Scientist: This site mixes charged side chains such as R5, K56, R58, E69 and R99 with small residues such as A54, G55 and P75, so a binder faces both charge and a surface with little to grip. The target is a CRP-like cAMP-binding protein from Kaistiaceae, possibly one domain of it.

Target: MDIFRALRALPLFEAFDEAELTTLAGLAKVRNFPSGAVLMSQGDFGTSMFVVTAGKARVTLHAPGGPKEIALLGPGEMAGEISLLTGATRTATVTAVGRLEAIEIDKATFGTIVAMRKPILERIAAVIEQRRAELGRVRQDAQAWRTGGFGYQELVAKMTQHYGR

Starting antibody Fv: VH: QVQLVESGAEVKKPGSSVKVSCKASGGTFNSFIISWVRQAPGRGLEWMGRFVAFLDTANYAQNFPGRVTITADKSTSTVYMELRSLTSDDTAVYYCARQTNTFNLGVWGQGTMVTVSS VL: AIRMTQSPSTLSASVGDRVTITCRASQTIEKGLAWYQQKPGKAPKLLIYDADSLESGVPSRFSGSGSGTEFTLTISSLQPDDFATYYCQQDYDYREYTFGQGTRLEIK

Structure prediction before any mutation:
């Protein structure tokens, strides 16, 4: 798999220029998960984000009577980016359904990119805000967990605080 | 809304190859995951493989070892399925279908009849 | 590959009847099951995904249930438009999607 090419094709990574994306792709890892593997747990601090490349992942919230599914993630979709970017705790649990392949981007990798380019945080926040309005892949519950409930200005502030802009 | 339009019917001789096209419209090409599914006359559905546009890769069902190639032309938003070494058992309608974010085949082409006869 | 087995192969019913079609997987697929309707000369149409979720625009008389290895499609009150062939399909293993052999629903 060509990680650079895969990331470049995805809307979130439009915020990154070619040099930033090359660095990101060089540090990113392809991961394979067996069915039932937990990629992240609600309430934990984030250490990575994931871009699904094959298979699917279930997004659940803690609820009376057991976990409530609020989304399924497929190829080209991502999880964990908000907690990784803002330092907020994970807002949902993400679990592999069947075999799953994903690109993992960890916190240190993002820190390296942010240290290179201060304006990247504003660009990332703008892309996240724009994606909130996109059709087809976001239900109302899923939209809230995907953005963490943050608007553009709050996203910029939290990311700036998190990475020491 | 995404629409898929396939190429016209074909008649082929055993041992030859066929290449069916599937033109996608109404969306961003890099978001497309296009599966190929065939159906022999009076028979059920058989998944052949898929093209994943943002990865620029394909993967194939085990029943077609080395006989199927799925490619794309991004400039025309067209996905191609080529089946080689044809036999009469390959006589079928060939469908392309877009996988949705629920992994299901939510949008289908109209189907392409391929007849293999001597 | 995960084998999907449908029953019955053919079902005769009248308008207004409640019908049930069964699909069994050779191993657990959790809820990774979809149902399709196909009319002669037409492409399949997605009805149900994730075992029990109704696709947009599909009438509410269609419902799905099941998890693991056993699944059902139910039509609560059969309409003339519902006479078709129905297929289940697992999407649990992305490496090889597989379909059931089909159930033909005929007018009695």
């Amino acid at each position: 798999m060509d990680i650079f090419r895969a990331l470049r094709a995805l809307p979130l990574f439009e915020a990154f220029d070619e040099a930033e994306l090359t660095t990101l792709a060089g540090l990113a890892k392809v991961r394979n998960f067996p069915s039932g593997a937990v990629l992240m747990s609600q309430g934990d601090f984030g250490t990575s984000m994931f871009v699904v490349t094959a298979g699917k992942a279930r997004v659940t919230l803690h609820a009376p009577g057991g976990p409530k599914e609020i989304a399924l993630l497929g190829p080209g979709e991502m999880a964990g980016e908000i907690s990784l970017l803002t330092g907020a705790t994970r807002t949902a649990t993400v679990t592999a359904v069947g075999r799953l392949e994903a690109i993992e981007i960890d916190k240190a990798t993002f820190g390296t990119i942010v240290a290179m380019r201060k304006p990247i945080l504003e660009r990332i926040a703008a892309v996240i805000e724009q994606r909130r309005a996109e059709l087809g892949r976001v239900r109302q519950d899923a939209q809230a967990w995907r953005t963490g409930g943050f608007g553009y200005q709050e996203l910029v502030a939290k990311m700036t605080q998190h990475y020491g802009r | 809304q995404v629409q898929l339009v396939e190429s016209g019917a074909e008649v082929k001789k055993p041992g030859s190859s066929v290449k069916v096209s599937c033109k996608a419209s109404g969306g961003t090409f890099n978001s497309f995951i296009i599966s190929w599914v065939r159906q022999a006359p009076g028979r059920g559905l058989e998944w052949m493989g898929r093209f994943v546009a943002f990865l620029d890769t394909a993967n194939y069902a085990q029943n077609f070892p080395g006989r199927v190639t799925i490619t794309a032309d991004k400039s025309t938003s067209t996905v191609y399925m080529e089946l080689r070494s044809l036999t009469s058992d390959d006589t079928a309608v060939y469908y392309c279908a877009r996988q949705t974010n629920t992994f299901n085949l939510g949008v289908w082409g109209q189907g392409t009849m391929v007849t293999v006869s001597s | 590959a995960i084998r999907m087995t449908q029953s019955p192969s053919t079902l005769s019913a009248s308008v207004g009847d409640r019908v049930t079609i069964t699909c069994r997987a050779s191993q657990t697929i959790e809820k990774g099951l979809a149902w399709y309707q196909q009319k002669p000369g037409k492409a399949p149409k997605l009805l149900i995904y994730d075992a029990d979720s109704l696709e947009s625009g599909v009438p509410s008389r269609f419902s799905g249930s099941g998890s693991g290895t056993e699944f059902t499609l139910t039509i609560s009150s059969l309409q003339p438009d519902d006479f078709a062939t129905y297929y289940c399909q697992q999407d649990y293993d992305y490496r090889e999607y597989t379909f059931g052999q089909g159930t033909r629903l005929e007018i009695k």

Colleague: H: and L: mark the binder's heavy and light chains, each numbered sequentially, and unprefixed residues are the target's. Every structure and outcome here is a model's prediction, plausible but unmeasured. Each candidate is compared with the reference, the best design so far.

Scientist: Does H:N30→G/L:Y94→R retain less affinity than the starting reference?

Colleague: Yes, far less is predicted. H:N30 rests against A9, and L:Y94, in CDR-L3, covers A54, G55 and R99. The candidate cannot be placed reliably. Arginine near R99 may be repelled, but the glycine could also contribute.

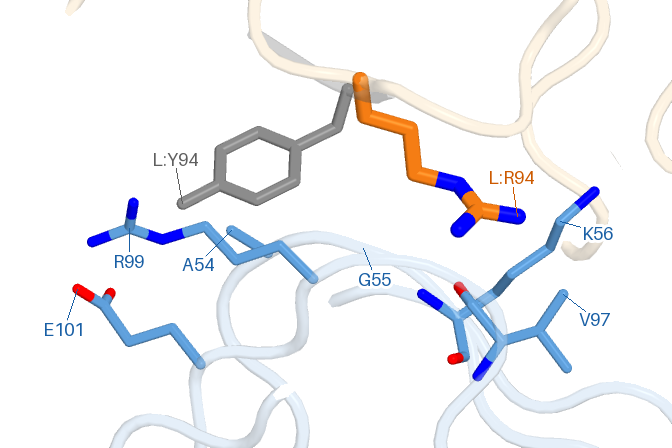
L:Y94→R laid onto the earlier pose near A54, G55 and R99, with the old side chain gray, the new one orange and target residues blue. Dashes in these pictures mark polar contacts in a single prediction; the text counts only contacts that most of the models share.

Scientist: Suppose I claim H:N101→D/L:R95→Y binds better than the reference. Do you agree?

Colleague: Yes, it is predicted to, and it becomes the reference. L:R95 puts a positive charge beside R99, whereas tyrosine lies against R99 and A54, plausibly relieving repulsion. H:N101 grazes L72, G74 and E77, and aspartate makes no lasting contact. Elsewhere, L:D91 gains a backbone hydrogen bond to K56, L:Y94 trades R99 for P75, and L:Y92 loses S35 and G98. The edits' shares cannot be separated.

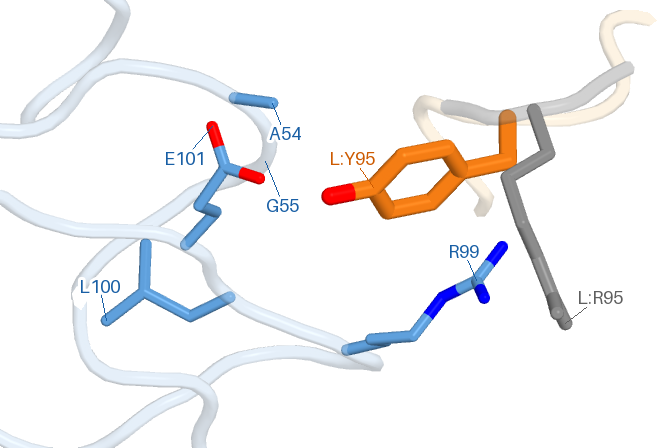
L:R95→Y beside A54 and R99.

Scientist: With H:L55→Y/L:Y94→I, is the complex more or less stable?

Colleague: Much less stable, as modelled. H:L55, in CDR-H2, touches A6 and T53, while L:Y94 spans A54, G55 and P75. No dependable pose emerges. Branched isoleucine may cover that shallow patch less well than a ring, or the new tyrosine may fit poorly.

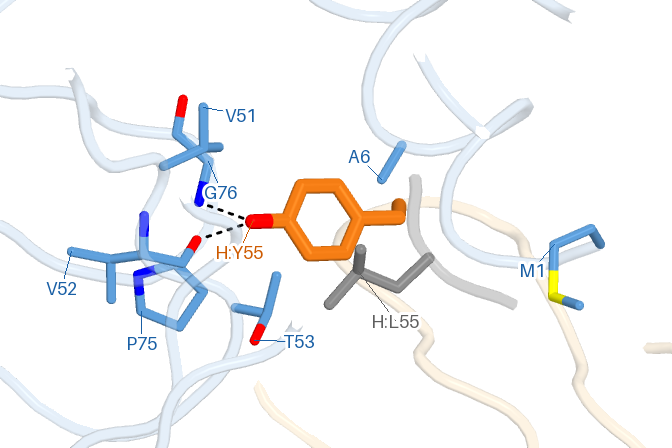
H:L55→Y near A6, T53 and P75.

Scientist: Does H:L55→K/L:D91→S give up affinity?

Colleague: Yes, a great deal in the prediction, and its placement is uncertain. Serine cannot keep L:D91's salt bridge to K56, and lysine brings charge to leucine's contact with A6 and T53. Either could be costly.

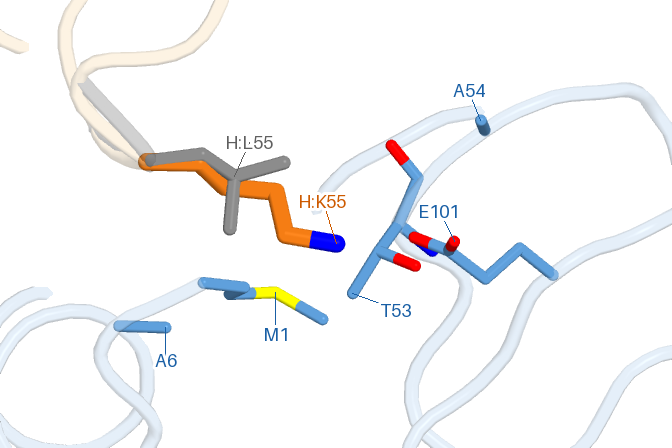
H:L55→K laid onto the earlier pose near A6 and T53.

Scientist: Would you agree that H:F103→M/L:Y92→S is a better binder?

Colleague: No, it is predicted to be about equal, so the reference stays. In CDR-H3, H:F103 lies against K56, L72 and G74. Methionine, also nonpolar, keeps K56 and G74 and adds P75, while H:T102 picks up L72. Serine only brushes V97 and G98, where L:Y92 leans on V97, and L:D50 sits near the similarly charged E69. Gains and losses may cancel.

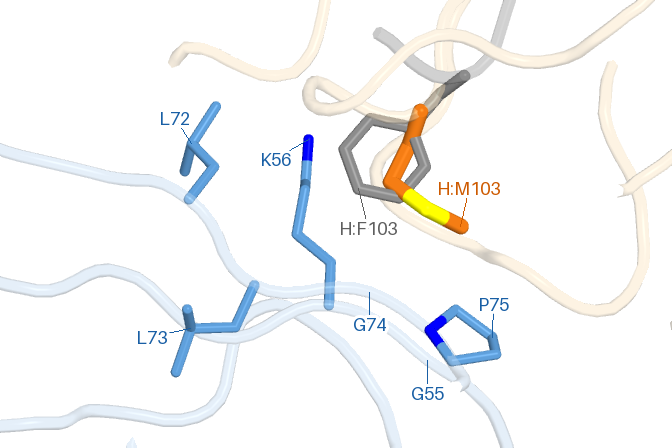
H:F103→M among K56, L72, G74 and P75.

Scientist: What does H:F54→Y/H:F103→Q do to the complex's stability?

Colleague: The computed complex is far less stable, with no trustworthy pose. H:F54 sits among A9, L10, P75 and G76, where a hydroxyl may lack a partner. Glutamine likewise makes H:F103's contact with K56, L72 and G74 more polar. Both edits plausibly weaken nonpolar packing.

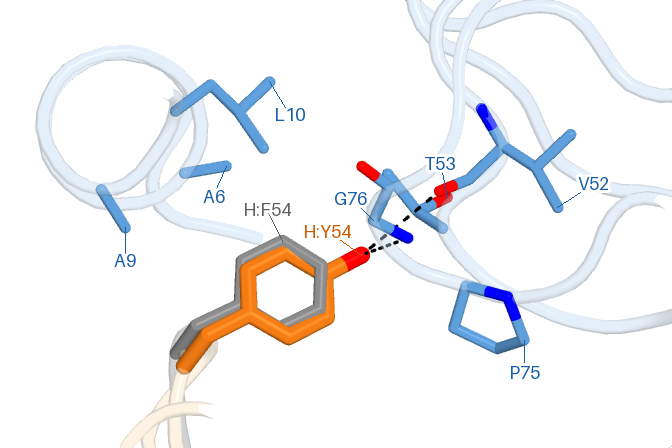
H:F54→Y among A9, L10, P75 and G76.

Scientist: Is affinity lower with L:E30→L/L:Y94→R?

Colleague: Yes, predicted affinity drops steeply, and the binding mode is unresolved. Leucine removes the salt bridge from L:E30, in CDR-L1, to R58. Arginine replaces the ring over A54, G55 and P75, close to positive K56. Neither edit is isolated.

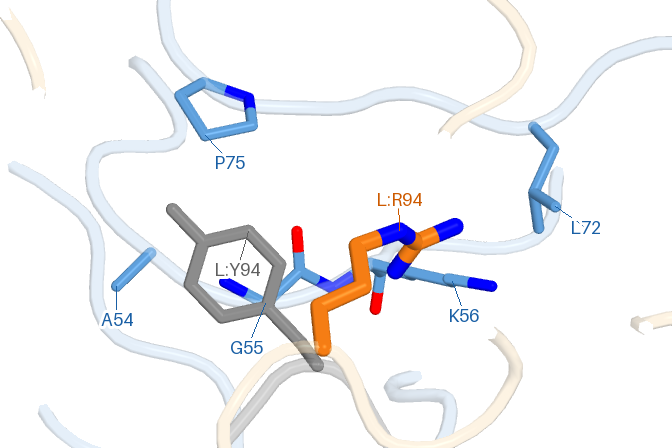
L:Y94→R laid onto the earlier pose near A54, G55, K56 and P75.

Scientist: Say H:L55→S/L:Y95→R is the better binder. Agree or disagree?

Colleague: Disagree; it is predicted to bind worse, and in a different pose. Serine keeps A6 but loses T53. Arginine gives up tyrosine's contacts with A54 and R99 for a salt bridge with E101. A new charge pair apparently need not repay lost packing.

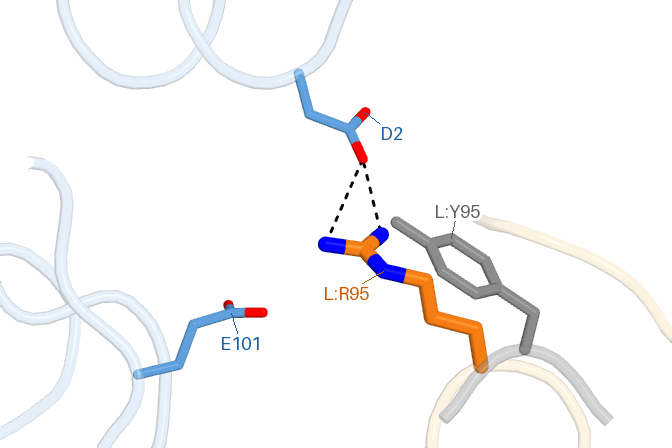
L:Y95→R near D2 and E101, with the old binder laid onto the new pose.

Scientist: Would L:Y92→K/L:Y95→Q make the complex more or less stable?

Colleague: Far less stable, by prediction, with no clear docking arrangement. The rings against V97 and against A54 and R99 both go. Since serine at L:92 is tolerated in another pairing, I suspect the added positive charge or the loss of L:Y95.

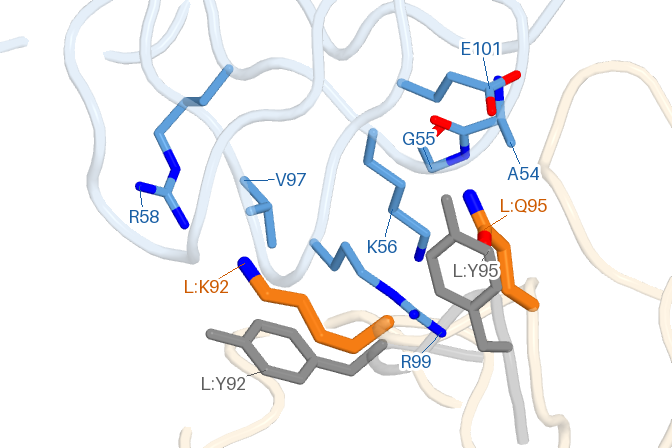
L:Y92→K/L:Y95→Q laid onto the earlier pose near A54, V97 and R99.

Scientist: Does L:Y92→G/L:Y94→R hold the target less tightly?

Colleague: Yes, much less in the model, which settles on no pose. Glycine leaves no side chain for V97, and the ring over A54, G55 and P75 disappears. Every candidate with L:R94 fares badly, which casts suspicion on it, though it never comes alone.

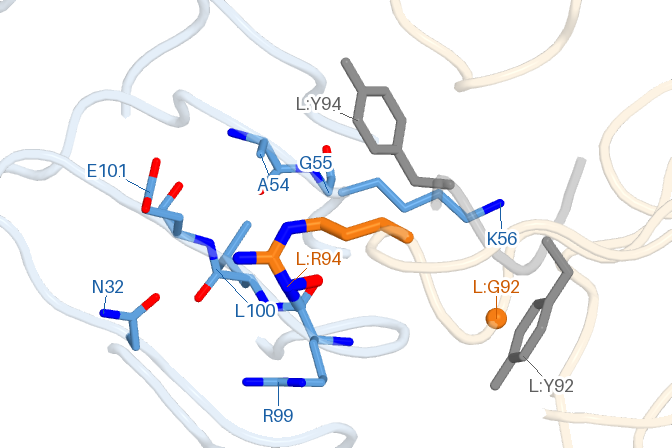
L:Y92→G/L:Y94→R near A54, G55, K56 and R99.

Scientist: My claim is that H:F54→L/L:Y94→E improves binding. Do you agree?

Colleague: No, predicted binding is far worse, and the pose is unreliable. Leucine stays nonpolar where H:F54 meets A9, L10, P75 and G76. Glutamate puts a charge on A54, G55 and P75. With either charge at L:94 accompanying a large loss, that patch probably prefers a ring.

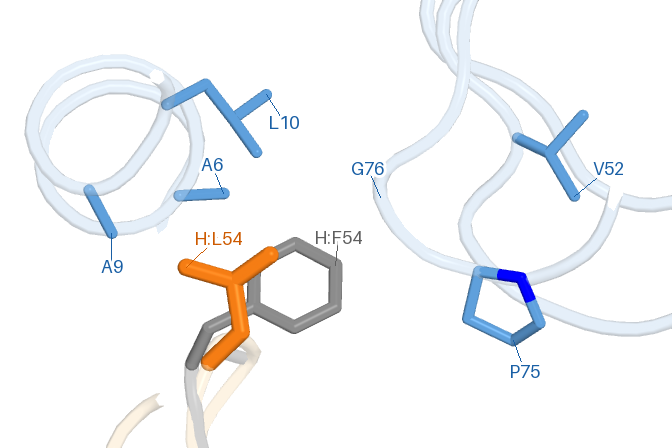
H:F54→L laid onto the earlier pose near A9, L10, P75 and G76.

Scientist: How stable is the complex with H:L55→F/H:D56→E?

Colleague: About equally stable, as computed, so the reference stands. Phenylalanine keeps A6 and T53 and reaches M1, V52, P75 and G76. Glutamate preserves the salt bridge to R5 but not aspartate's packing against it, and H:F54 loses P75. The wider contact brings no clear benefit, though a ring evidently can fit at H:55.

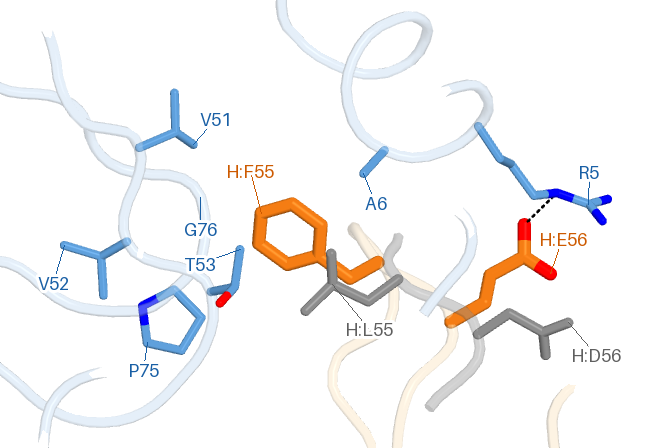
H:L55→F/H:D56→E near R5, A6, T53 and P75.

Scientist: Does H:F54→V/H:T102→H retain less affinity?

Colleague: No, it is predicted to hold more, and becomes the reference. Valine only skims A9, L10, P75 and G76, where phenylalanine sits snugly. Histidine just reaches L72, while threonine has no stable contact. Those light contacts hardly explain the gain. However, H:V52 now meets P75, and H:L55 meets P75 and G76, so the smaller residue may let its neighbours settle closer.

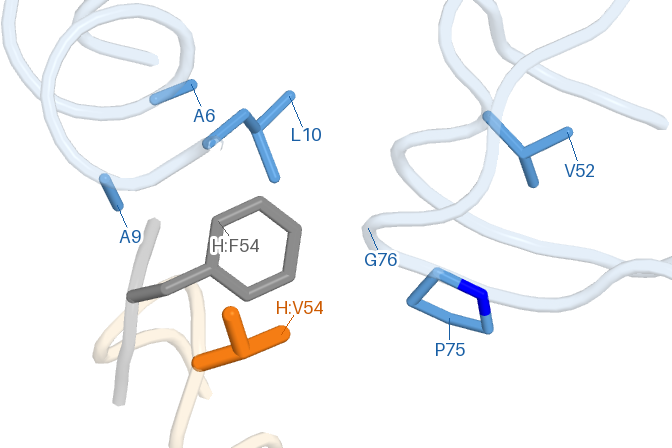
H:F54→V near A9, L10, P75 and G76.

Scientist: Agree or disagree that L:G32→Y/L:Y94→W binds better?

Colleague: Agree, predicted binding improves, and this is the new reference. L:G32 has no persistent contact, whereas tyrosine lies against K56 and V97. Tryptophan covers A54, G55 and P75 as before, with a broader ring. L:K31 gains a salt bridge to E69, and H:F103 exchanges P75 for L73. Added aromatic surface probably helps, but neither edit can claim it alone.

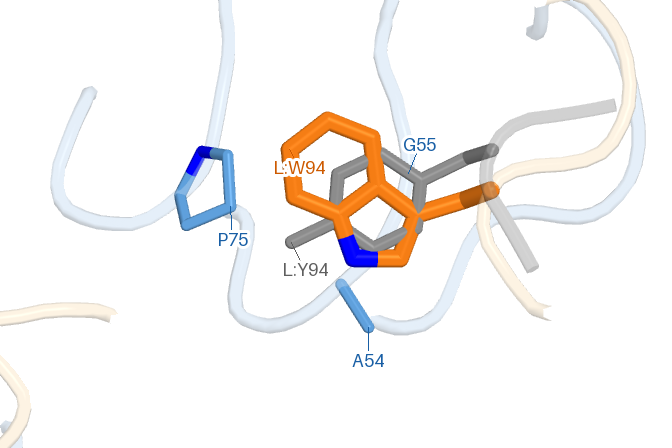
L:Y94→W against A54, G55 and P75.

Scientist: If H:D56→E/L:Y92→F goes in, does stability rise or fall?

Colleague: Predicted stability is about unchanged, and the reference stays. Glutamate keeps both the packing and the salt bridge with R5. Phenylalanine retains V97 and G98 but lacks the hydrogen bond that L:Y92 again makes to S35 in the reference. That bond seems dispensable here.

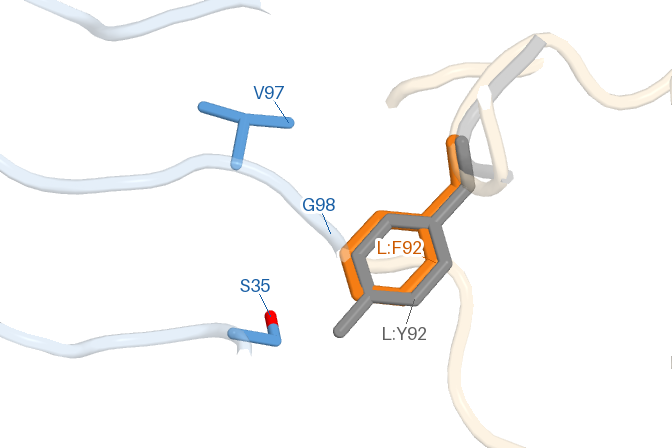
L:Y92→F beside S35, V97 and G98.

Scientist: Which design comes out best overall?

Colleague: The one carrying H:F54→V/H:N101→D/H:T102→H/L:G32→Y/L:Y94→W/L:R95→Y. It is predicted to bind far better than the start, with a confidently modelled interface.

Final design: VH: QVQLVESGAEVKKPGSSVKVSCKASGGTFNSFIISWVRQAPGRGLEWMGRFVAVLDTANYAQNFPGRVTITADKSTSTVYMELRSLTSDDTAVYYCARQTDHFNLGVWGQGTMVTVSS VL: AIRMTQSPSTLSASVGDRVTITCRASQTIEKYLAWYQQKPGKAPKLLIYDADSLESGVPSRFSGSGSGTEFTLTISSLQPDDFATYYCQQDYDWYEYTFGQGTRLEIK

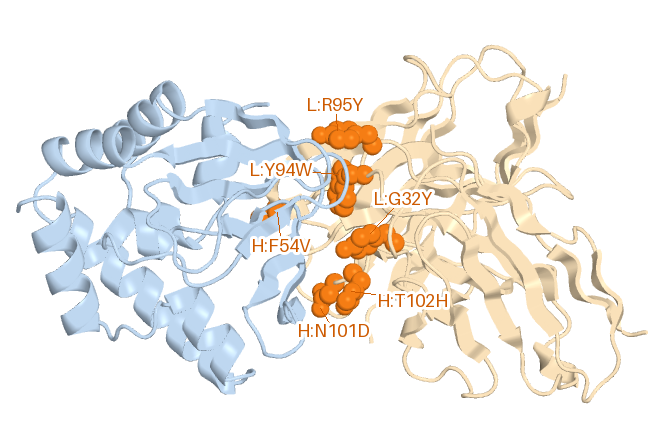
The whole final complex, with the target pale blue, the binder pale orange and side chains that differ from the start as orange spheres.

Scientist: So what does this target want from a binder?

Colleague: The predictions favor aromatic rings over its small residues and the stems of its long basic ones: L:W94 on A54, G55 and P75, L:Y95 on A54 and R99, L:Y32 on K56 and V97, and L:Y92 on V97 and G98. They favor nonpolar heavy-chain contacts too, with H:V52 and H:L55 around P75, a compact valine at H:54, and H:F103 along K56 and L72 to G74.

Opposite charges complete the interface: H:D56 with R5, L:E30 with R58, L:D91 with K56, L:D93 with R99, and L:K31 with E69. There appears to be latitude for glutamate at H:56, phenylalanine at H:55 or L:92, and methionine at H:103.

Because the edits come in pairs, the warnings are inferences. The predictions favor avoiding charge or loss of the ring at L:94, arginine at L:95, polar replacements at H:55 and H:103, and removal of the acids facing K56 and R58.